A leucine in a loop near the C-terminal end is the landmark of this site on the target, a eukaryotic Costars domain-containing protein. The starting design was an 85-residue helical minibinder.

Target sequence: MDIDHEISLLVACLKRIAEPGPDGKLQTTFGKIFTDEILEQQLESLVGTMKAAKKRGIISFEGQMLLQGAHDHVVVTLLKDE

Starting binder: DEDDEELRETMEEIRKVAERRLGEPENPDDLLEAMRNFIRTIRDFRVVYDEDVRRRNRDALRAFLAFLARVFARARRRLRLLAAQ

All structures and effects here were computed, and none was measured in an experiment.

At the start, binder helix 1 ran along the target loop holding that leucine, L67, while helix 2 faced target F34, E40 and the stretch from S45 to K51. Each step applied one or more swaps to the baseline, meaning the best design so far.

## Step 1: both interface helices

With I14->T + V17->T + R40->D + D44->E, the binder was predicted to be far looser than the baseline. No reliable pose emerged. Binder I14 and V17 had rested on target L67 and A70, R40 had formed a salt bridge with target E40, and D44 had hydrogen-bonded to target S45 and the backbone of L46 and V47. An aspartate facing target E40 would plausibly turn attraction into repulsion, though no single swap could be blamed.

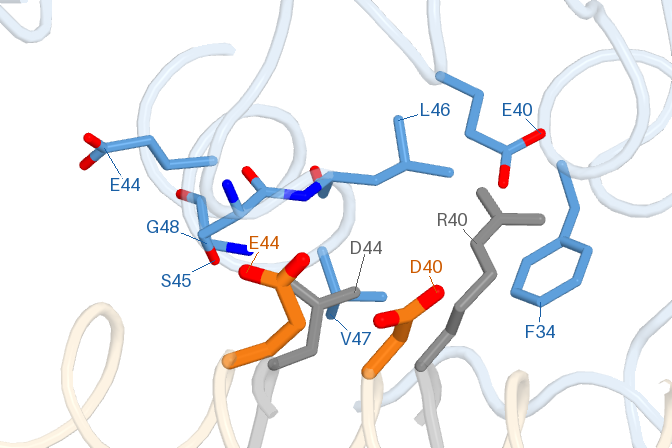
D44->E and R40->D, laid onto the earlier pose near target F34, E40 and S45 to V47, with old side chains gray, new ones orange and target residues blue. Only one of the repeated predictions is pictured each time, with dashes for its possible hydrogen bonds; some don't hold up in repeat predictions, and the text doesn't count them.

## Step 2: a loop proline

The predicted effect of P25->A was favorable, and it became the baseline. Neither residue held a steady contact with the target. Elsewhere, binder V48 gained contact with target V47 and a backbone hydrogen bond to target K51, while binder E6 lost its salt bridge to that lysine. Removing a rigid proline may have let the helices settle differently.

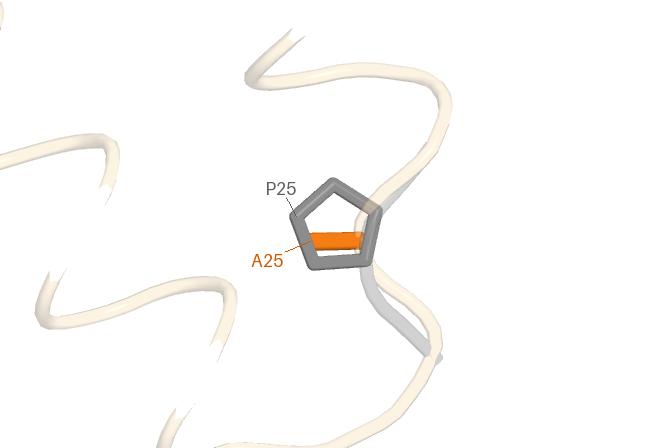
P25->A, with the old binder laid onto the new pose and no target residue close enough to draw.

## Step 3: a phenylalanine in helix 2

For predicted binding, F45->V was beneficial, and it was carried forward. Both side chains only grazed target M65, so local contacts did not explain the gain. Binder E6 recovered its salt bridge with target K51 and binder N37 hydrogen-bonded to target Q68, while binder V48 lost its backbone bond. The smaller residue perhaps altered how the helix sat.

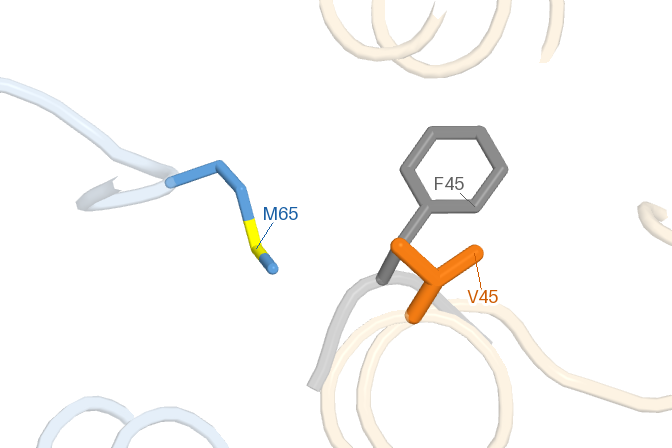
F45->V beside target M65.

## Step 4: just past helix 2

Y49->V produced much looser predicted binding than the baseline, with no dependable pose. The binder's tyrosine had merely brushed target M65, too little to account for such a loss. It may have been supporting the binder's own structure.

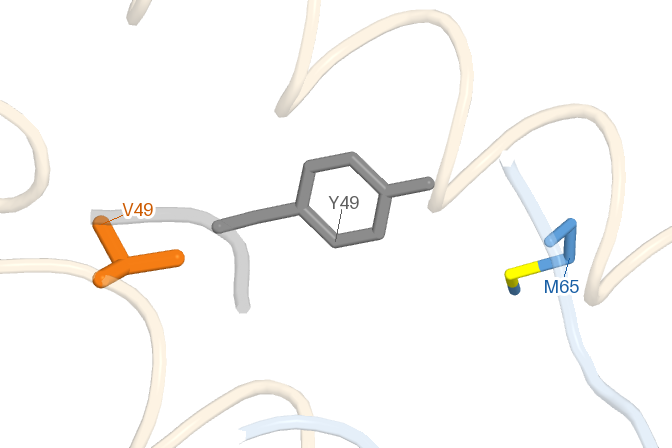
Y49->V near target M65.

## Step 5: early in helix 1

E6->N was roughly binding-neutral in the prediction, so the baseline stayed. The glutamate had paired with target K51 and leaned on Q64, whereas the asparagine hydrogen-bonded to Q64. Binder V48 regained its backbone bond to target K51, and a few other contacts lapsed. The salt bridge appeared dispensable, as exposed ones often are.

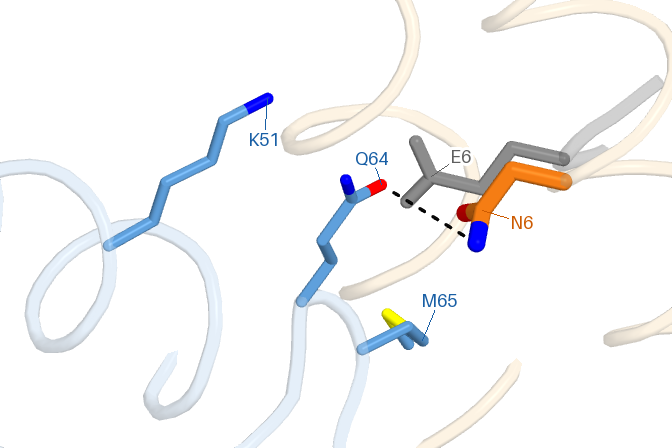
E6->N with target K51, Q64 and M65.

## Step 6: arginines and helix 2

Edited by R20->I + R43->Q + D44->S + V47->E, the binder was expected to bind much less strongly. It could not be placed with confidence. Binder R20 had hydrogen-bonded to the backbone of target G69, which an isoleucine side chain cannot do. Binder R43 had touched target E44, and binder V47 had touched target M1 and S45. Serine probably could not replace D44's hydrogen bonds either, but the effects were inseparable.

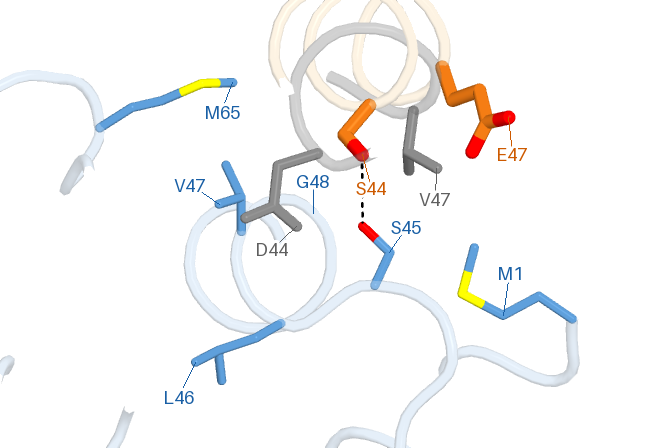
D44->S and V47->E near target S45, L46 and V47.

## Step 7: along helix 1

E6->N + E13->I + R21->Q gave a tighter predicted binder and the new baseline. Binder N6 stayed against target Q64 without the K51 salt bridge, I13 took over the glutamate's contact with target L67, and Q21 kept the arginine's hydrogen bond to target Q68. Isoleucine is a more natural neighbor for leucine than a charged residue is. Since E6->N alone had been neutral, the gain likely involved the other swaps, singly or in combination.

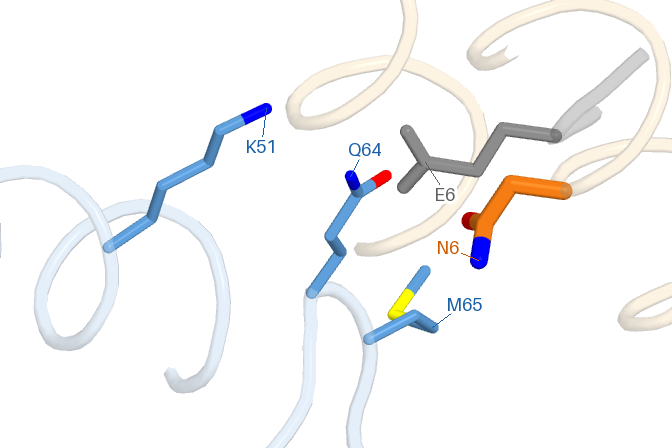
E6->N next to target K51, Q64 and M65.

## Step 8: helices 2 and 3

For T41->N + R54->E + V71->I, the computed effect was unfavorable, and the set was dropped. Binder T41 had hardly reached the target, while N41 lay against target L67 and Q68 and hydrogen-bonded to the Q68 backbone. Binder positions 54 and 71 made no steady target contact before or after. The cost may have come from those helix 3 swaps, or from binder N6 and N37 losing touch with target Q64 and F34, respectively.

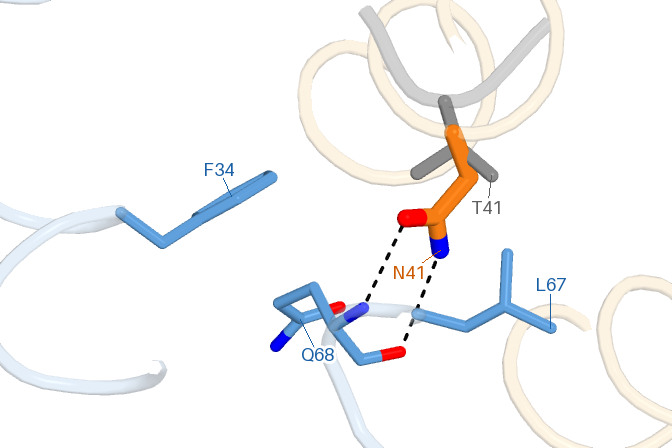
T41->N among target F34, L67 and Q68.

## Step 9: opposite a glutamate

For modelled binding, R36->H was about neutral and was not kept. The arginine had no steady partner, whereas the histidine sat against target E40 and hydrogen-bonded to it. That bond may simply have replaced one to water, for little net gain.

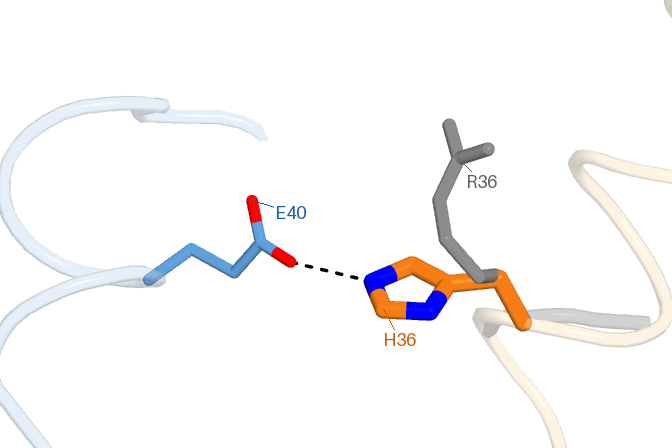
R36->H beside target E40.

## Step 10: hydrophobic swaps

Compared with the baseline, N6->L + I13->W + N37->V produced far weaker predicted binding. No trustworthy pose was found. Binder N6 had contacted target Q64, I13 had contacted target L67, and N37 had lain against target F34 and Q68. Tryptophan may have been too bulky for the loop, and the other swaps removed amides from beside target glutamines.

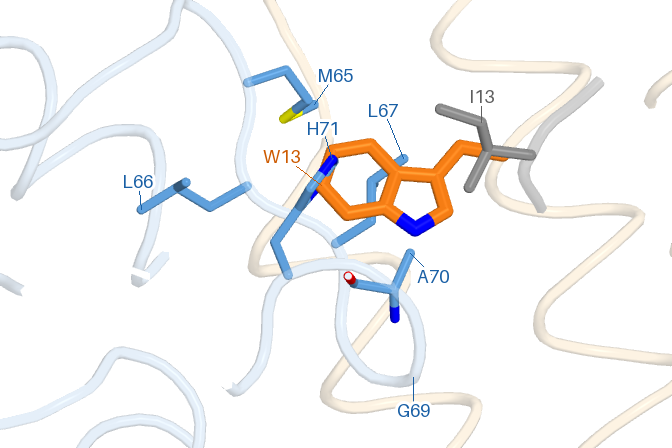
I13->W, laid onto the earlier pose along target M65 to L67 and G69 to H71.

## Step 11: small side-chain changes

D3->E + V17->S + D44->E + V48->I greatly hindered predicted binding and was discarded. Binder E44 kept the aspartate's hydrogen bonds, and I48 still touched target V47 and M65, though the backbone bond to target K51 disappeared. Binder S17 only skimmed the loop where valine had pressed on target G69, and position 3 lost a faint contact with target Q64. Poorer packing or strain from the longer glutamate may have contributed, but the contacts did not fully explain so large a drop.

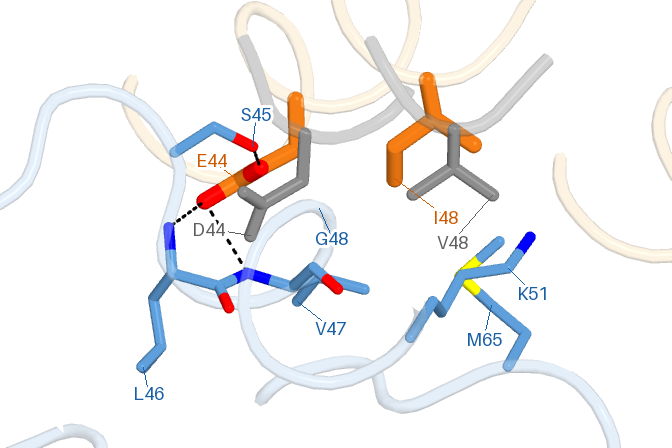
D44->E and V48->I near target S45 to V47, K51 and M65.

## Step 12: polar swaps

With N6->H + Q21->K + R43->N + D44->K, the binder was expected to hold the target far less strongly. It had no convincing pose. Binder N6 had touched target Q64, Q21 had hydrogen-bonded to target Q68, and R43 had been marginal. D44->K was the likeliest culprit on chemical grounds, because a carboxylate can accept hydrogen bonds from backbone NH groups and a lysine side chain cannot.

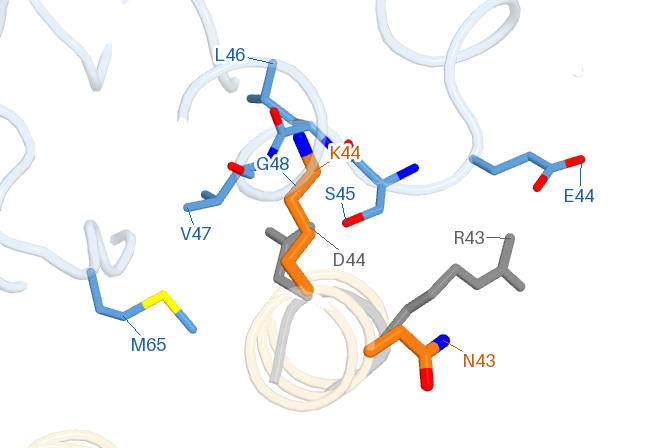
D44->K and R43->N, laid onto the earlier pose near target E44 to G48.

## Step 13: around the methionine

T10->V + V45->M + V48->Y made a looser predicted binder, and the baseline stood. Binder V10 added target M65 to the threonine's L67 contact, while M45 held no steady contact. Binder Y48 reached target M65, L67 and the L66 backbone but gave up the valine's contacts with target V47 and K51. Binder Q21 also lost its bond to target Q68. The larger ring may have nudged the binder out of register.

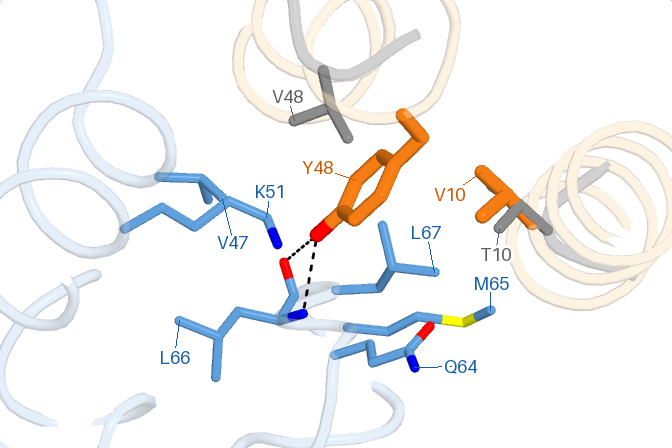
V48->Y and T10->V near target V47, K51 and M65 to L67, with the old binder laid onto the new pose.

## Step 14: one carbon less

The predicted effect of I13->V was essentially neutral, so isoleucine remained. Valine kept the contact with target L67, and binder R36 picked up a salt bridge with target E40. Either branched side chain seemed adequate here.

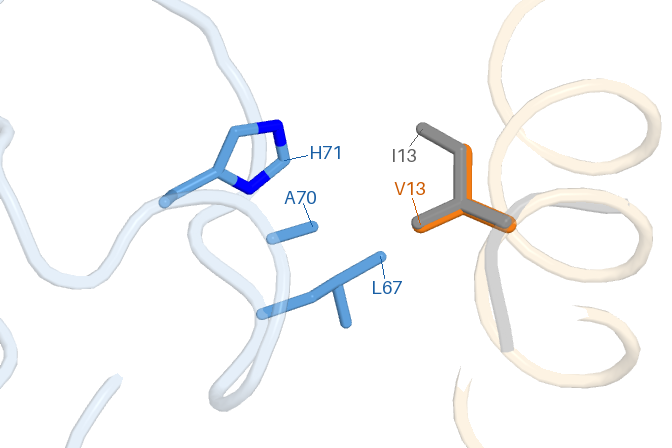
I13->V beside target L67, A70 and H71.

## Step 15: removing charges

For predicted binding, D3->V + R20->M + N37->L + R40->Q was strongly detrimental. The pose became uncertain. Binder D3 had been peripheral, but R20 had bonded to the target G69 backbone and N37 had touched target F34 and Q68. Binder R40 had engaged both target F34 and E40. Losing the arginines, which suit backbone carbonyls and acidic side chains, was a plausible cause.

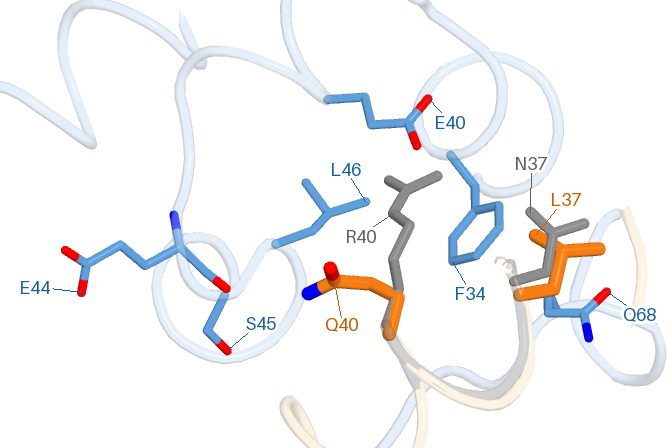
R40->Q and N37->L, laid onto the earlier pose near target F34, E40 and Q68.

## Step 16: adding charges

I14->K + V45->T + V47->R produced much looser modelled binding and no reliable pose. Binder I14 had sat on target L67, V45 had grazed target M65, and binder V47 had rested on target S45. Burying a lysine against leucine would be costly, although the arginine could also have crowded the interface.

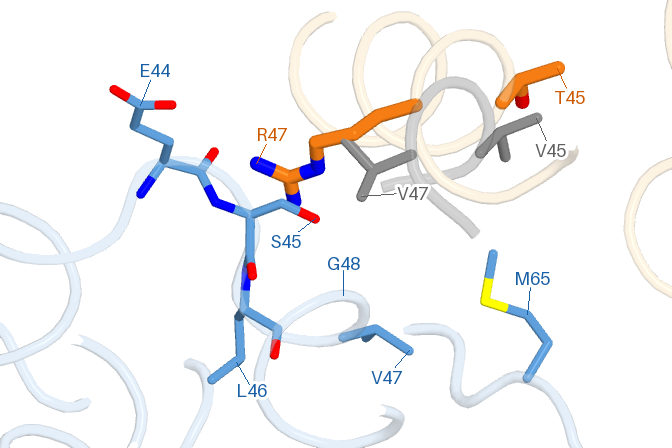
V47->R and V45->T, laid onto the earlier pose near target S45, V47 and M65.

## Step 17: aliphatic swaps in helix 2

R40->L + V47->L + V48->A severely hindered predicted binding. No credible placement was found. Leucine could not supply binder R40's hydrogen bond to target F34 or its salt bridge with E40. Alanine would likely cover less of target V47 and M65 than binder V48 had, and the extra bulk at binder position 47 may have fitted poorly against target S45.

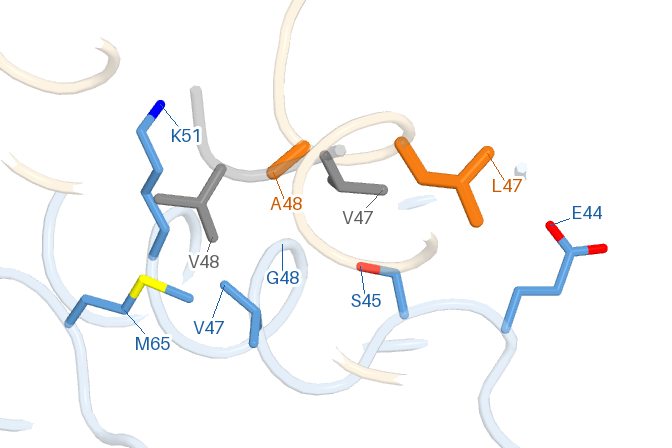
V48->A and V47->L near target S45, V47, K51 and M65.

## Step 18: revisiting earlier swaps

Edited by D3->E + I14->L + R36->H + T41->N, the binder was predicted to bind more strongly, and all these swaps were kept. Binder L14 retained the contact with target L67, H36 hydrogen-bonded to target E40, and E3 had no steady partner. Binder N41 again touched target L67 and Q68 and bonded to the Q68 backbone, this time without the losses at binder N6 and N37 seen in step 8. No swap could take sole credit: R36->H had been neutral alone, and D3->E and T41->N had appeared in losing sets.

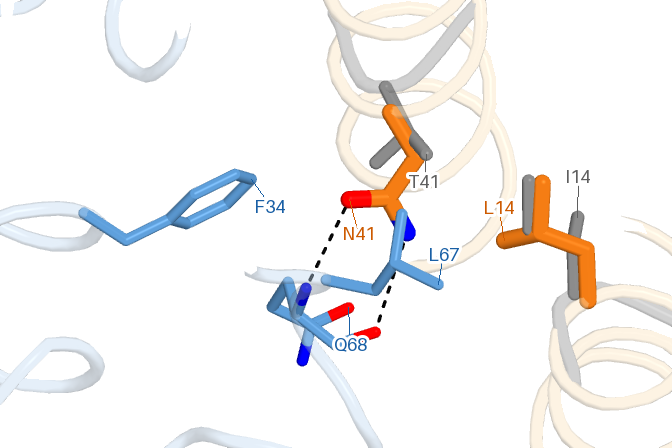
T41->N and I14->L around target F34, L67 and Q68.

## What the predictions favored

The best design came from step 18 and also carried the swaps from steps 2, 3 and 7. It was predicted to bind far better than the start, with a confidently modelled interface.

Final binder: DEEDENLRETMEILRKVAERQLGEAENPDDLLEAMHNFIRNIRDVRVVYDEDVRRRNRDALRAFLAFLARVFARARRRLRLLAAQ

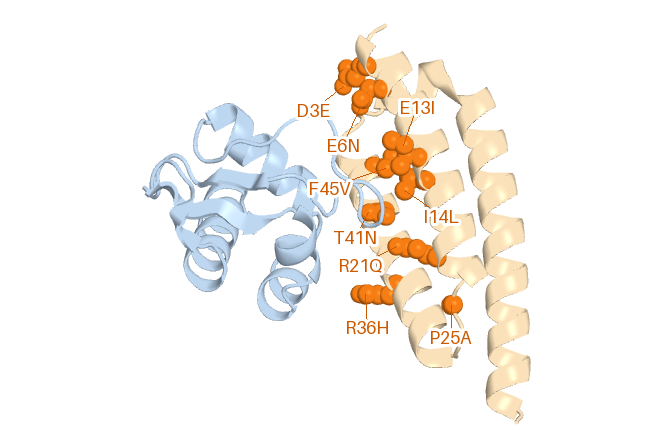
The final complex, with the target pale blue, the binder pale orange and side chains that differ from the start as orange spheres.

The predictions favored a compact, uncharged surface around target L67, built from binder T10, isoleucine or valine at 13, and leucine or isoleucine at 14, with V17 against target G69. Polar binder residues bordered it: R20 bonded to the target G69 backbone, while Q21, N37 and N41 met target Q68.

On binder helix 2, they favored arginine at 40 for target F34 and E40, and aspartate at 44 for target S45 and the backbone of L46 and V47. Binder positions 47 and 48 did best as valines. Every variant replacing binder R20, N37, R40 or D44 fared far worse, although always with other swaps present.

The predictions argued against large aromatics at binder positions 13 and 48 and charges at 14 and 47, again on evidence from combined swaps. Away from the main contacts, they favored alanine at binder position 25, valine at 45 and keeping Y49, whose replacement alone was enough to lose the modelled pose.